Target, the BAG domain of Arabidopsis thaliana BAG family molecular chaperone regulator 1: AISDISLEVDRLGGRVSAFEMVTKKGGKIAEKDLVTVIELLMNELIKLDAIVAEGDVKLQRKMQVKRVQNYVETLDALK

Starting binder, a 119-residue nanobody (VHH): EVQLVESGGGLVQPGGSLTLSCAASGSKFDLYIMAWYRQAPGKKRELVAGISRSGNIIYMDSVKGRFTISRDNAKNSVYLQMNSLRAEDTAVYYCAAFKRPKRGLERYWGQGTLVTVSS

Folding the sequences together gives this model.
């Protein structure tokens, strides 16, 4: 469960990095593309919130929540 | 401030169907995800289905193929069509709405609507 979420967050993180690169070069990113990735990241947060976890799984969940929050903040800063 | 009002719960036989509705009032432009959760007696509240403002959908595995979530953004309402109901689906169903996270996951809850699946 968490490993599938981690893989999806990795994929979404790659899209965030690509958007950052476009912006650094002075390019523009369509608002709907940013919104799409934000919504996909929020879907992963909803999945993480639903995991009943103890021990190592709880720590892994907390780490993934932090990763997703950081990506959403990055996307918000881009527009 | 967002307020969520659920309706549509009730008693239904196994194999039956119900449609749950939830309407949001108050400040509405911040609601990126609307979702249904449920809580059976003695269990933790669990996600059933979620839908984003643009229509991206997630379901828990046990309800896939039986439940359909949909959303009417003009009415700020979310719906859960529940088909092929089983005794295990008996729970209080809660509507939830999620704002874009700034400092954590910010969500609003309805008061819940009871669904009982019993012969």
């Amino acid at each position: 469960a968490i490993s599938d979420i981690s893989l999806e967050v990795d994929r979404l993180g790659g899209r965030v990095s690509a958007f950052e690169m476009v912006t650094k070069k002075g390019g523009k990113i369509a608002e709907k593309d940013l919104v799409t990735v934000i919504e996909l990241l929020m879907n992963e947060l909803i999945k993480l919130d639903a995991i009943v976890a103890e021990g190592d799984v709880k720590l892994q969940r907390k780490m993934q929540v932090k990763r997703v929050q950081n990506y959403v903040e990055t996307l918000d800063a881009l527009k | 401030e967002v307020q969520l009002v659920e309706s549509g719960g009730g008693l239904v036989q196994p194999g039956g169907s119900l449609t749950l509705s939830c309407a949001a009032s108050g400040s509405k432009f911040d609601l990126y995800i609307m979702a249904w959760y449920r809580q059976a007696p003695g269990k933790k509240r669990e996600l059933v289905a979620g839908i984003s403002r643009s229509g991206n959908i997630i379901y828990m595995d046990s309800v896939k193929g039986r439940f359909t979530i949909s959303r009417d953004n003009a009415k700020n309402s979310v719906y859960l069509q529940m088909n092929s109901l089983r005794a295990e689906d008996t729970a209080v169903y809660y509507c939830a709405a999620f704002k874009r996270p700034k400092r954590g996951l910010e969500r609003y809850w309805g008061q819940g609507t009871l669904v009982t699946v019993s012969s």

The target site is mostly helical. It combines hydrophobic residues, including Ile38, Leu40, Met42, Leu45, Ile46 and Val72, with polar Thr36, Asn43 and Gln69, acidic Glu39, Asp49, Glu73 and Asp76, and basic Lys47 and Lys79. Numbering is sequential along each chain and follows no antibody scheme.

All structures and outcomes here come from computational prediction, and none is measured. Each mutant is made from and compared with the current lead, initially the starting nanobody, which cannot be placed reliably on the target.

## Mutant 1: position 101

The CDR3 substitution p.Pro101Phe is predicted to be helpful and is carried forward. The binder now adopts a defined pose, although Phe101 makes no consistent contact with the target. The benefit may be indirect, perhaps because removing proline frees the loop's backbone.

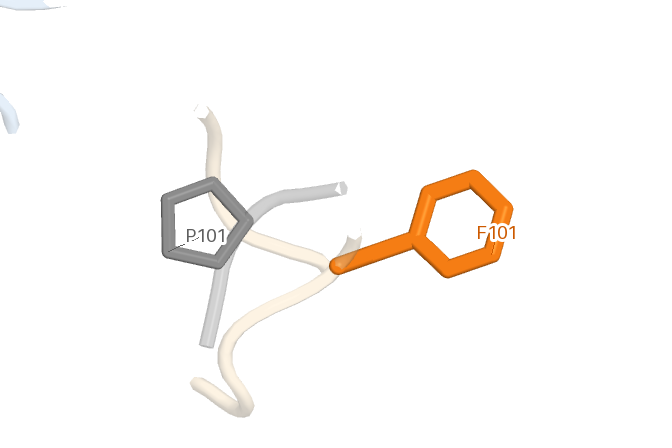
Close-up of p.Pro101Phe with the old binder overlaid on the new pose, the old side chain gray and the new one orange; target residues, blue elsewhere, are too distant to appear. Only one of the repeated predictions is pictured each time, with dashes for its possible hydrogen bonds; the discussion ignores those that don't recur across predictions.

## Mutant 2: position 53

In CDR2, p.Arg53Phe is predicted to be harmful and is dropped. Arg53 only grazes target Glu39, yet with phenylalanine the binder's placement becomes uncertain. Positive charge may suit this acidic spot, but so light a contact does not settle the cause.

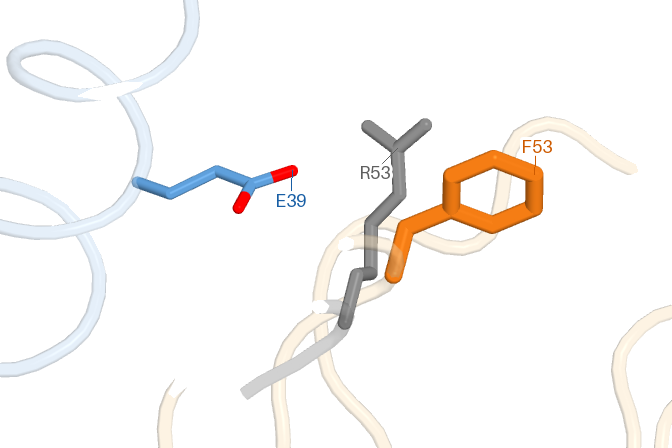
Binder p.Arg53Phe beside target Glu39.

## Mutant 3: position 103

The CDR3 change p.Arg103Val is predicted to be harmful, so the current lead stays. Arg103 lies against target Gln69, Val72 and Glu73, with a hydrogen bond to Asn70 and a salt bridge to Glu73. A valine side chain can form neither bond, and no reliable pose emerges, though that does not prove the bonds necessary.

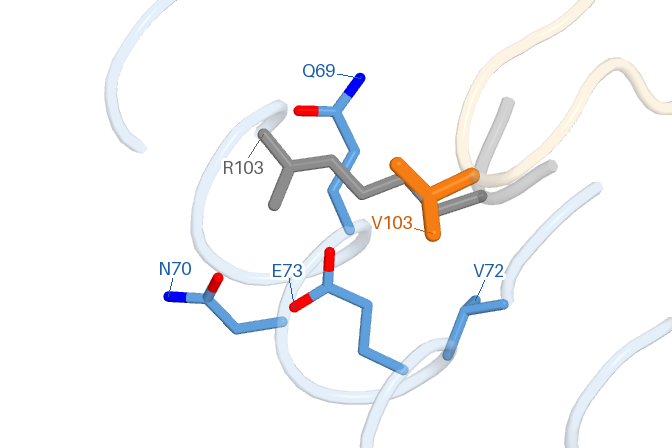
Binder p.Arg103Val with target Gln69, Asn70, Val72 and Glu73.

## Mutant 4: positions 53, 54 and 58

Together, p.Arg53Tyr, p.Ser54Leu and p.Ile58Leu in CDR2 are predicted to be harmless but bring no gain, and are not kept. Tyr53, like arginine, just brushes target Glu39. Leu54 keeps a backbone hydrogen bond to Glu39 and trades serine's side-chain bond for packing against target Thr36 and Glu39. Leu58 touches target Asn43 as well as Lys47, and binder Tyr32 gains contacts with target Ile38 and Glu39. Gains and losses may cancel.

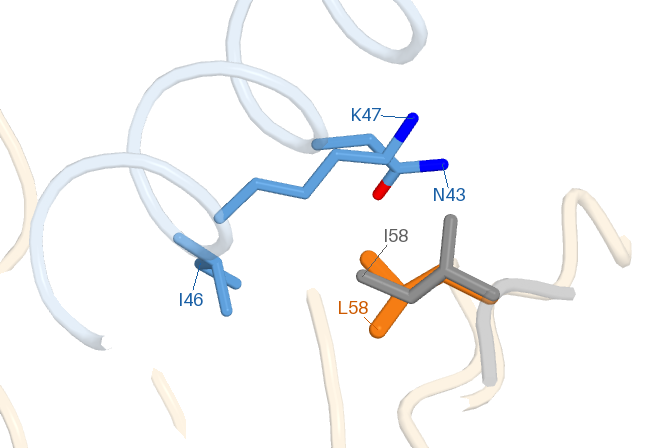
Binder p.Ile58Leu with target Asn43, Ile46 and Lys47.

## Mutant 5: positions 54 and 103

Pairing p.Ser54Leu with p.Arg103Thr is predicted to be slightly helpful, and both enter the current lead. Leu54 rests against target Glu39 without serine's hydrogen bonds. Thr103 still packs against target Gln69, Val72 and Glu73 but lacks arginine's polar bonds, which therefore appear dispensable here. Neither substitution can be credited alone.

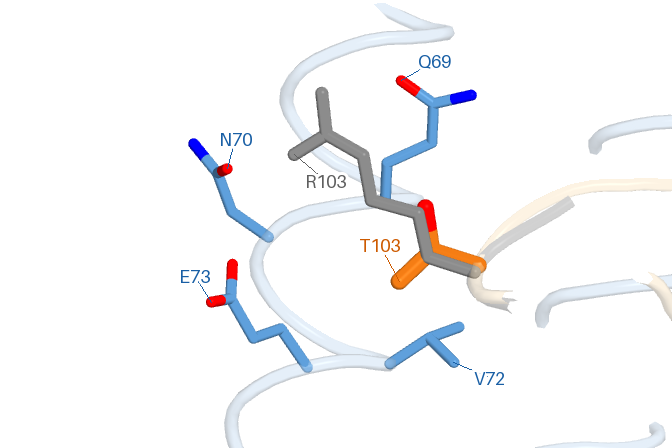
Binder p.Arg103Thr with target Gln69, Asn70, Val72 and Glu73.

## Mutant 6: positions 53 and 58

The combination of p.Arg53Phe and p.Ile58Leu is predicted to be very harmful and is discarded. In the current lead, Arg53 forms a salt bridge and a backbone hydrogen bond with target Glu39, while Ile58 touches target Lys47. The mutant has no dependable pose, plausibly because phenylalanine cannot pair with the carboxylate.

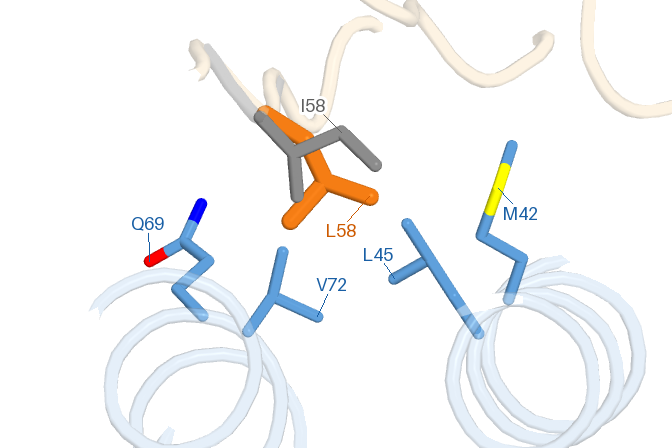
Binder p.Ile58Leu, with the old binder overlaid on the new pose, near target Met42, Leu45, Gln69 and Val72.

## Mutant 7: positions 53 and 56

Made together in CDR2, p.Arg53Tyr and p.Asn56Ile are predicted to be harmful, and neither is kept. Tyr53 retains the backbone hydrogen bond to target Glu39 but loses the salt bridge. Ile56 touches target Leu40 as asparagine does. Binder Leu105 also leaves target Leu45, and new packing by binder Tyr32 and Ile33 apparently fails to compensate.

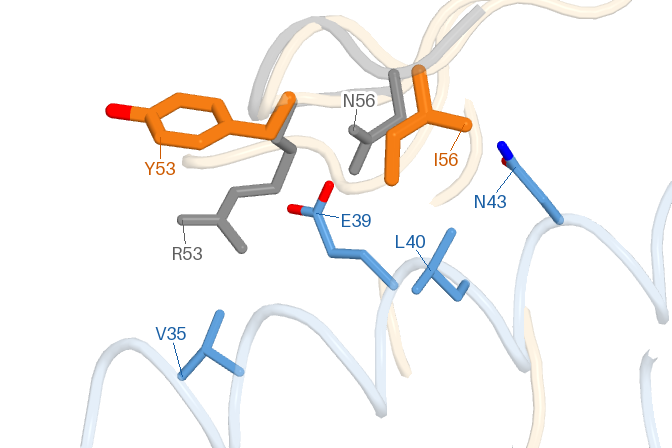
Binder p.Asn56Ile and p.Arg53Tyr with target Val35, Glu39, Leu40 and Asn43.

## Mutant 8: positions 58 and 102

With p.Ile58Val and p.Lys102Gly, the predicted effect is harmful and the current lead stands. Val58 still meets target Lys47. In CDR3, Lys102 has no stable partner, whereas Gly102 skims target Met42 and Val72. These contacts do not explain the decline.

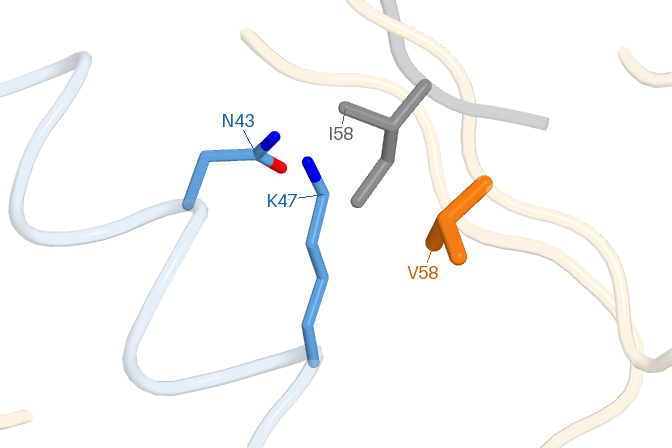
Binder p.Ile58Val beside target Asn43 and Lys47.

## Mutant 9: positions 56, 58 and 102

The set p.Asn56Tyr, p.Ile58Leu and p.Lys102Arg is predicted to be very helpful and is carried forward. Where Asn56 touches only target Leu40, Tyr56 adds packing and a hydrogen bond with Thr36, plus a backbone hydrogen bond with Asn43. Leu58 reaches target Asn43 as well as Lys47, and binder Leu54 gains a backbone bond to target Glu39. Position 102 remains without a steady partner. Broader CDR2 contact is the likely reason, although no substitution is isolated.

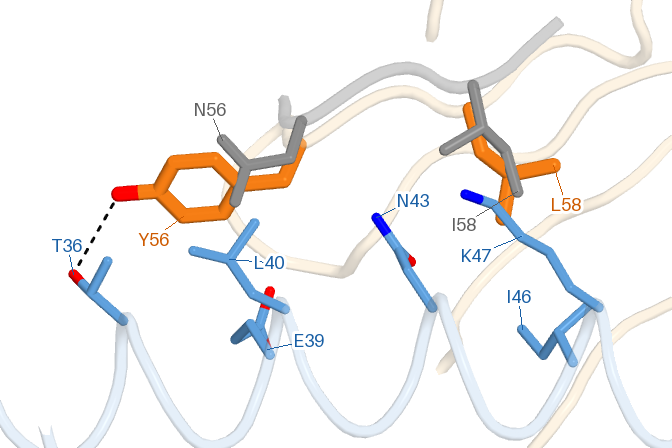
Binder p.Asn56Tyr and p.Ile58Leu with target Thr36, Glu39, Leu40, Asn43, Ile46 and Lys47.

## Mutant 10: position 105

In CDR3, p.Leu105Pro is predicted to be very harmful and is dropped. Leu105 covers the target's hydrophobic Met42, Leu45 and Ile46, and with proline the pose becomes unreliable. Proline probably covers less of this patch and may also distort the loop.

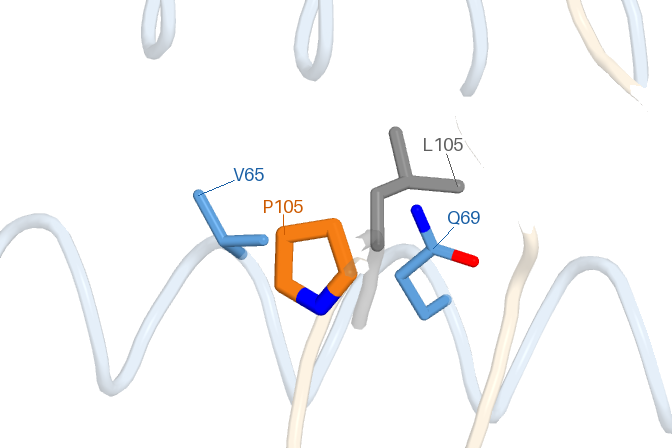
Binder p.Leu105Pro, with the old binder overlaid on the new pose, near target Val65 and Gln69.

## Mutant 11: position 53

On its own, p.Arg53Tyr is predicted to be very harmful, leaving the current lead unchanged. The salt bridge to target Glu39 gives way to a glancing contact. Binder Tyr56 loses its backbone bond to target Asn43, and framework Lys44 leaves target Val52. Extra packing by binder Tyr32 and Ile33 seems a poor replacement for the charge pair.

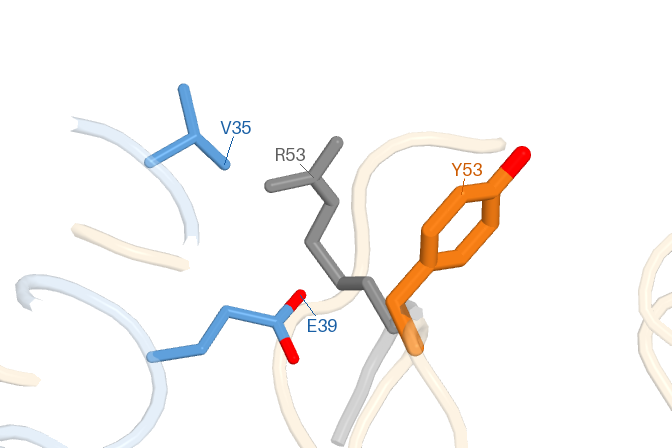
Binder p.Arg53Tyr beside target Val35 and Glu39.

## Mutant 12: positions 52, 98 and 100

Combining p.Ser52Lys, p.Phe98Val and p.Arg100Tyr is predicted to be very harmful, and none is kept. In the current lead, CDR2 Ser52 hydrogen-bonds to target Glu39, CDR3 Phe98 rests on target Ile46, and Arg100 lies against target Met42 while forming a salt bridge with Asp76. The mutant cannot be placed reliably, and any of the three changes could be responsible.

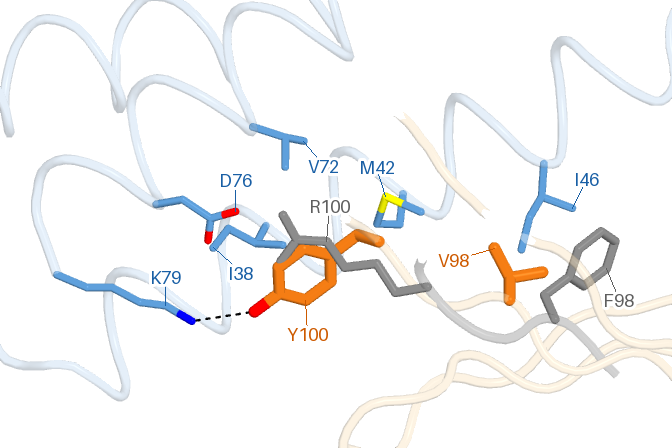
Binder p.Arg100Tyr and p.Phe98Val with target Ile38, Met42, Ile46, Val72, Asp76 and Lys79.

## Mutant 13: positions 54 and 100

The pair p.Leu54Met and p.Arg100Met is predicted to be very harmful and is discarded. Leu54's contacts with target Glu39 and Arg100's with target Met42 and Asp76 give way to an uncertain pose. Methionine resembles arginine's hydrocarbon stem but lacks its charge, so the salt bridge may matter, although position 54 could contribute.

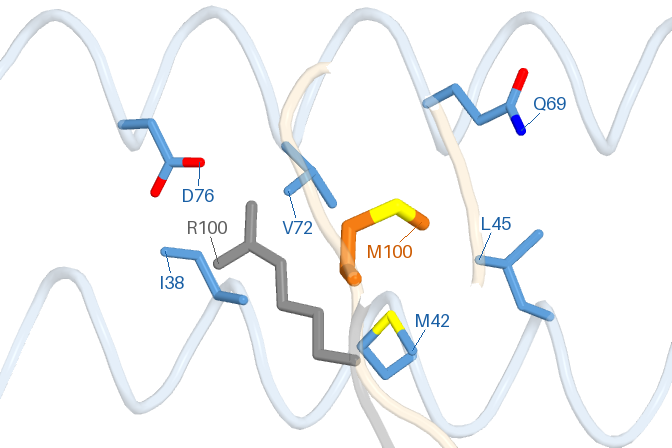
Binder p.Arg100Met with target Ile38, Met42, Leu45, Gln69, Val72 and Asp76.

## Mutant 14: positions 56 and 58

The prediction for p.Tyr56Leu with p.Leu58Trp is harmful, so the current lead stays. Leu56 still touches target Leu40 but loses tyrosine's bonds to Thr36 and Asn43. Trp58 adds target Ile46 to its Asn43 and Lys47 contacts, while binder Leu54 loses its backbone bond to target Glu39. Added bulk apparently does not offset the missing hydrogen bonds.

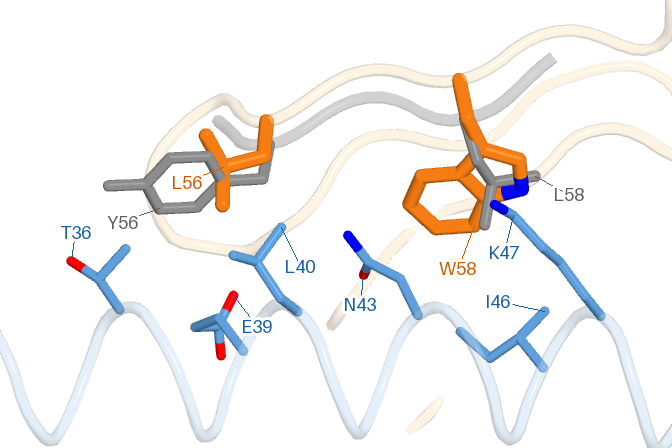
Binder p.Tyr56Leu and p.Leu58Trp with target Thr36, Glu39, Leu40, Asn43, Ile46 and Lys47.

## Mutant 15: positions 103 and 104

In CDR3, p.Thr103Ala and p.Gly104Ile are together predicted to be helpful, and both join the current lead. Ala103 stays against target Gln69 and Val72 but leaves Glu73. Gly104 grazes target Met42, Leu45 and Gln69, and Ile104 only the last. The gain may arise elsewhere, as framework Leu47 now meets target Lys47 and binder Arg100 reaches target Ile38.

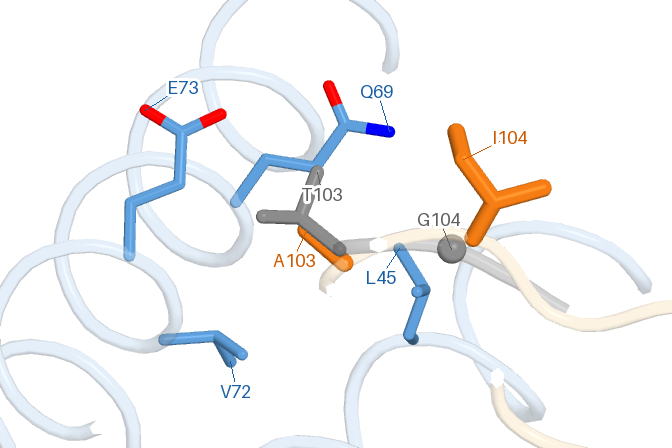
Binder p.Thr103Ala and p.Gly104Ile with target Leu45, Gln69, Val72 and Glu73.

## Mutant 16: positions 31 and 53

Introducing p.Leu31Ile with p.Arg53Tyr is predicted to be very harmful, and both are dropped. Position 31, in CDR1, has no lasting target contact either way. Tyr53 forfeits the salt bridge to target Glu39, binder Tyr56 loses its bond to target Thr36, and some framework packing disappears. The resemblance to mutant 11 points to position 53.

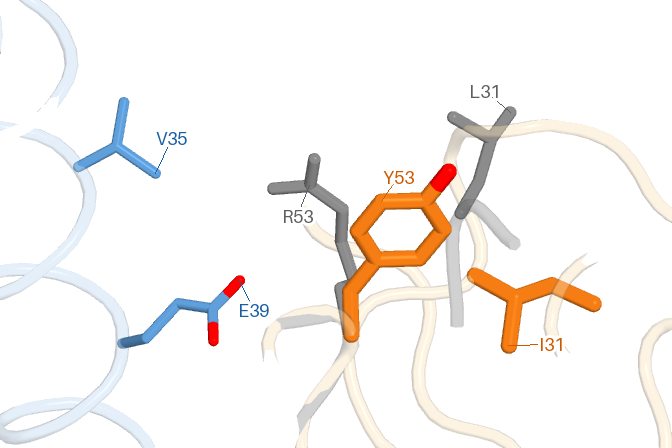
Binder p.Arg53Tyr and p.Leu31Ile with target Val35 and Glu39.

## Mutant 17: position 98

The single substitution p.Phe98Ile is predicted to be harmful and is not kept. Both side chains meet target Ile46, but binder Tyr56 loses its backbone bond to target Asn43. The broad aromatic ring may seat the binder in a way the smaller, branched side chain cannot.

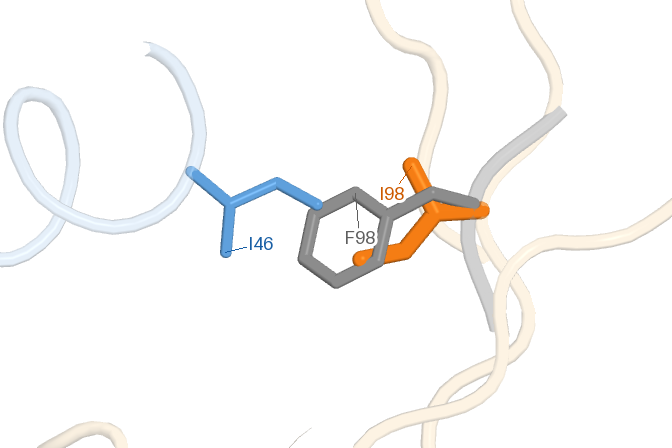
Binder p.Phe98Ile beside target Ile46.

## Mutant 18: positions 33 and 58

Together, p.Ile33Val and p.Leu58Val are predicted to be very harmful, and the current lead stands. In CDR1, Val33 keeps target Ile46 but loses Met42. Val58 keeps target Asn43 and Lys47 but loses Ile46. Each side chain is one carbon smaller, which probably leaves the hydrophobic patch less well covered.

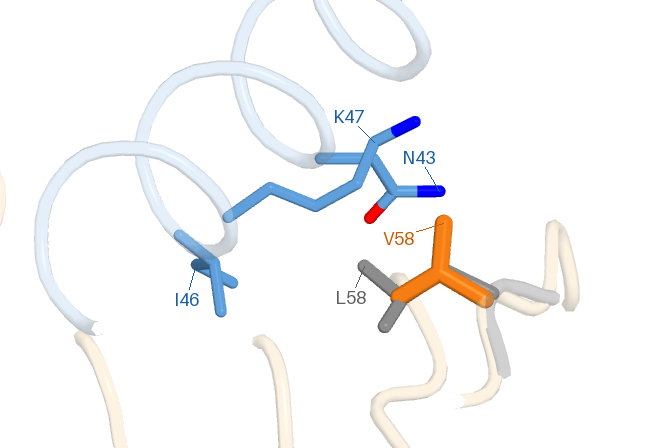
Binder p.Leu58Val with target Asn43, Ile46 and Lys47.

## Mutant 19: positions 103 and 104

The pair p.Ala103Thr and p.Ile104Thr is predicted to be harmless, with essentially no change, and is not adopted. Thr103 adds target Glu73 to its Gln69 and Val72 contacts, Thr104 brushes Gln69 as isoleucine does, and binder Arg100 leaves target Ile38. A hydrophobic side chain at 104 thus seems unnecessary.

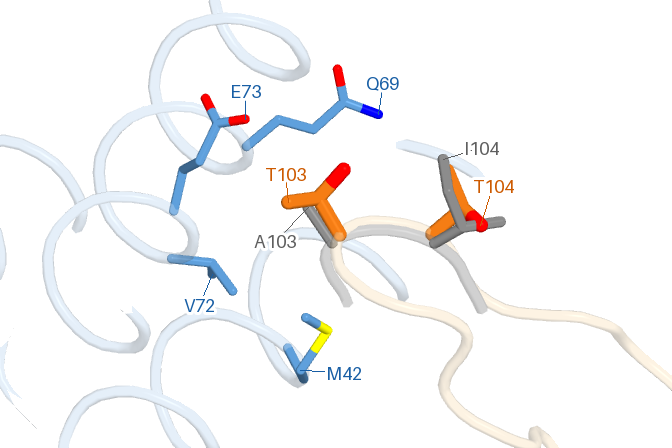
Binder p.Ala103Thr and p.Ile104Thr with target Met42, Gln69, Val72 and Glu73.

## The final design

The best design overall is mutant 15: EVQLVESGGGLVQPGGSLTLSCAASGSKFDLYIMAWYRQAPGKKRELVAGISRLGYILYMDSVKGRFTISRDNAKNSVYLQMNSLRAEDTAVYYCAAFKRFRAILERYWGQGTLVTVSS

It carries p.Ser54Leu, p.Asn56Tyr, p.Ile58Leu, p.Pro101Phe, p.Lys102Arg, p.Arg103Ala and p.Gly104Ile. Its interface is modelled with confidence and is predicted to be far better than the starting nanobody's.

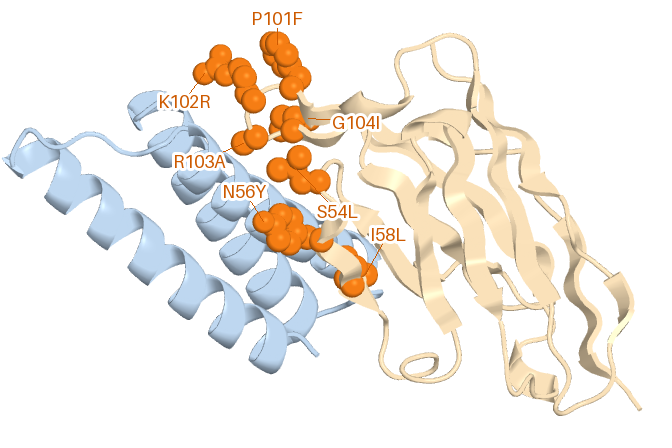
The whole final complex, with the target pale blue, the binder pale orange and side chains that differ from the start as orange spheres.

## What this target wants

The predictions favor full hydrophobic coverage of target Met42, Leu45 and Ile46, supplied by binder Ile33, Leu58, Phe98 and Leu105 with framework Leu47. Around that patch, they favor arginines facing the target's acids: binder Arg53 with Glu39, Arg100 with Asp76 and Arg107 with Asp49. The evidence is strongest for Arg53, since Arg100 changes only in combinations and Arg107 is untested.

In CDR2, the favored design also has a small hydrogen-bonding serine at 52 and leucine at 54, both against target Glu39. Tyrosine at 56 offers a ring for packing and a hydroxyl for hydrogen bonding near target Thr36 and Leu40. In CDR3, phenylalanine is preferred to proline at 101, while 103 and 104 accept alanine with isoleucine or a pair of threonines.

The predictions argue against aromatic residues at binder position 53, especially once its salt bridge forms, and against proline at 105, isoleucine at 98 and valine at 103. Less directly, they disfavor removing the charge at 100, placing aliphatic residues at 56, and shortening 33 and 58 to valine.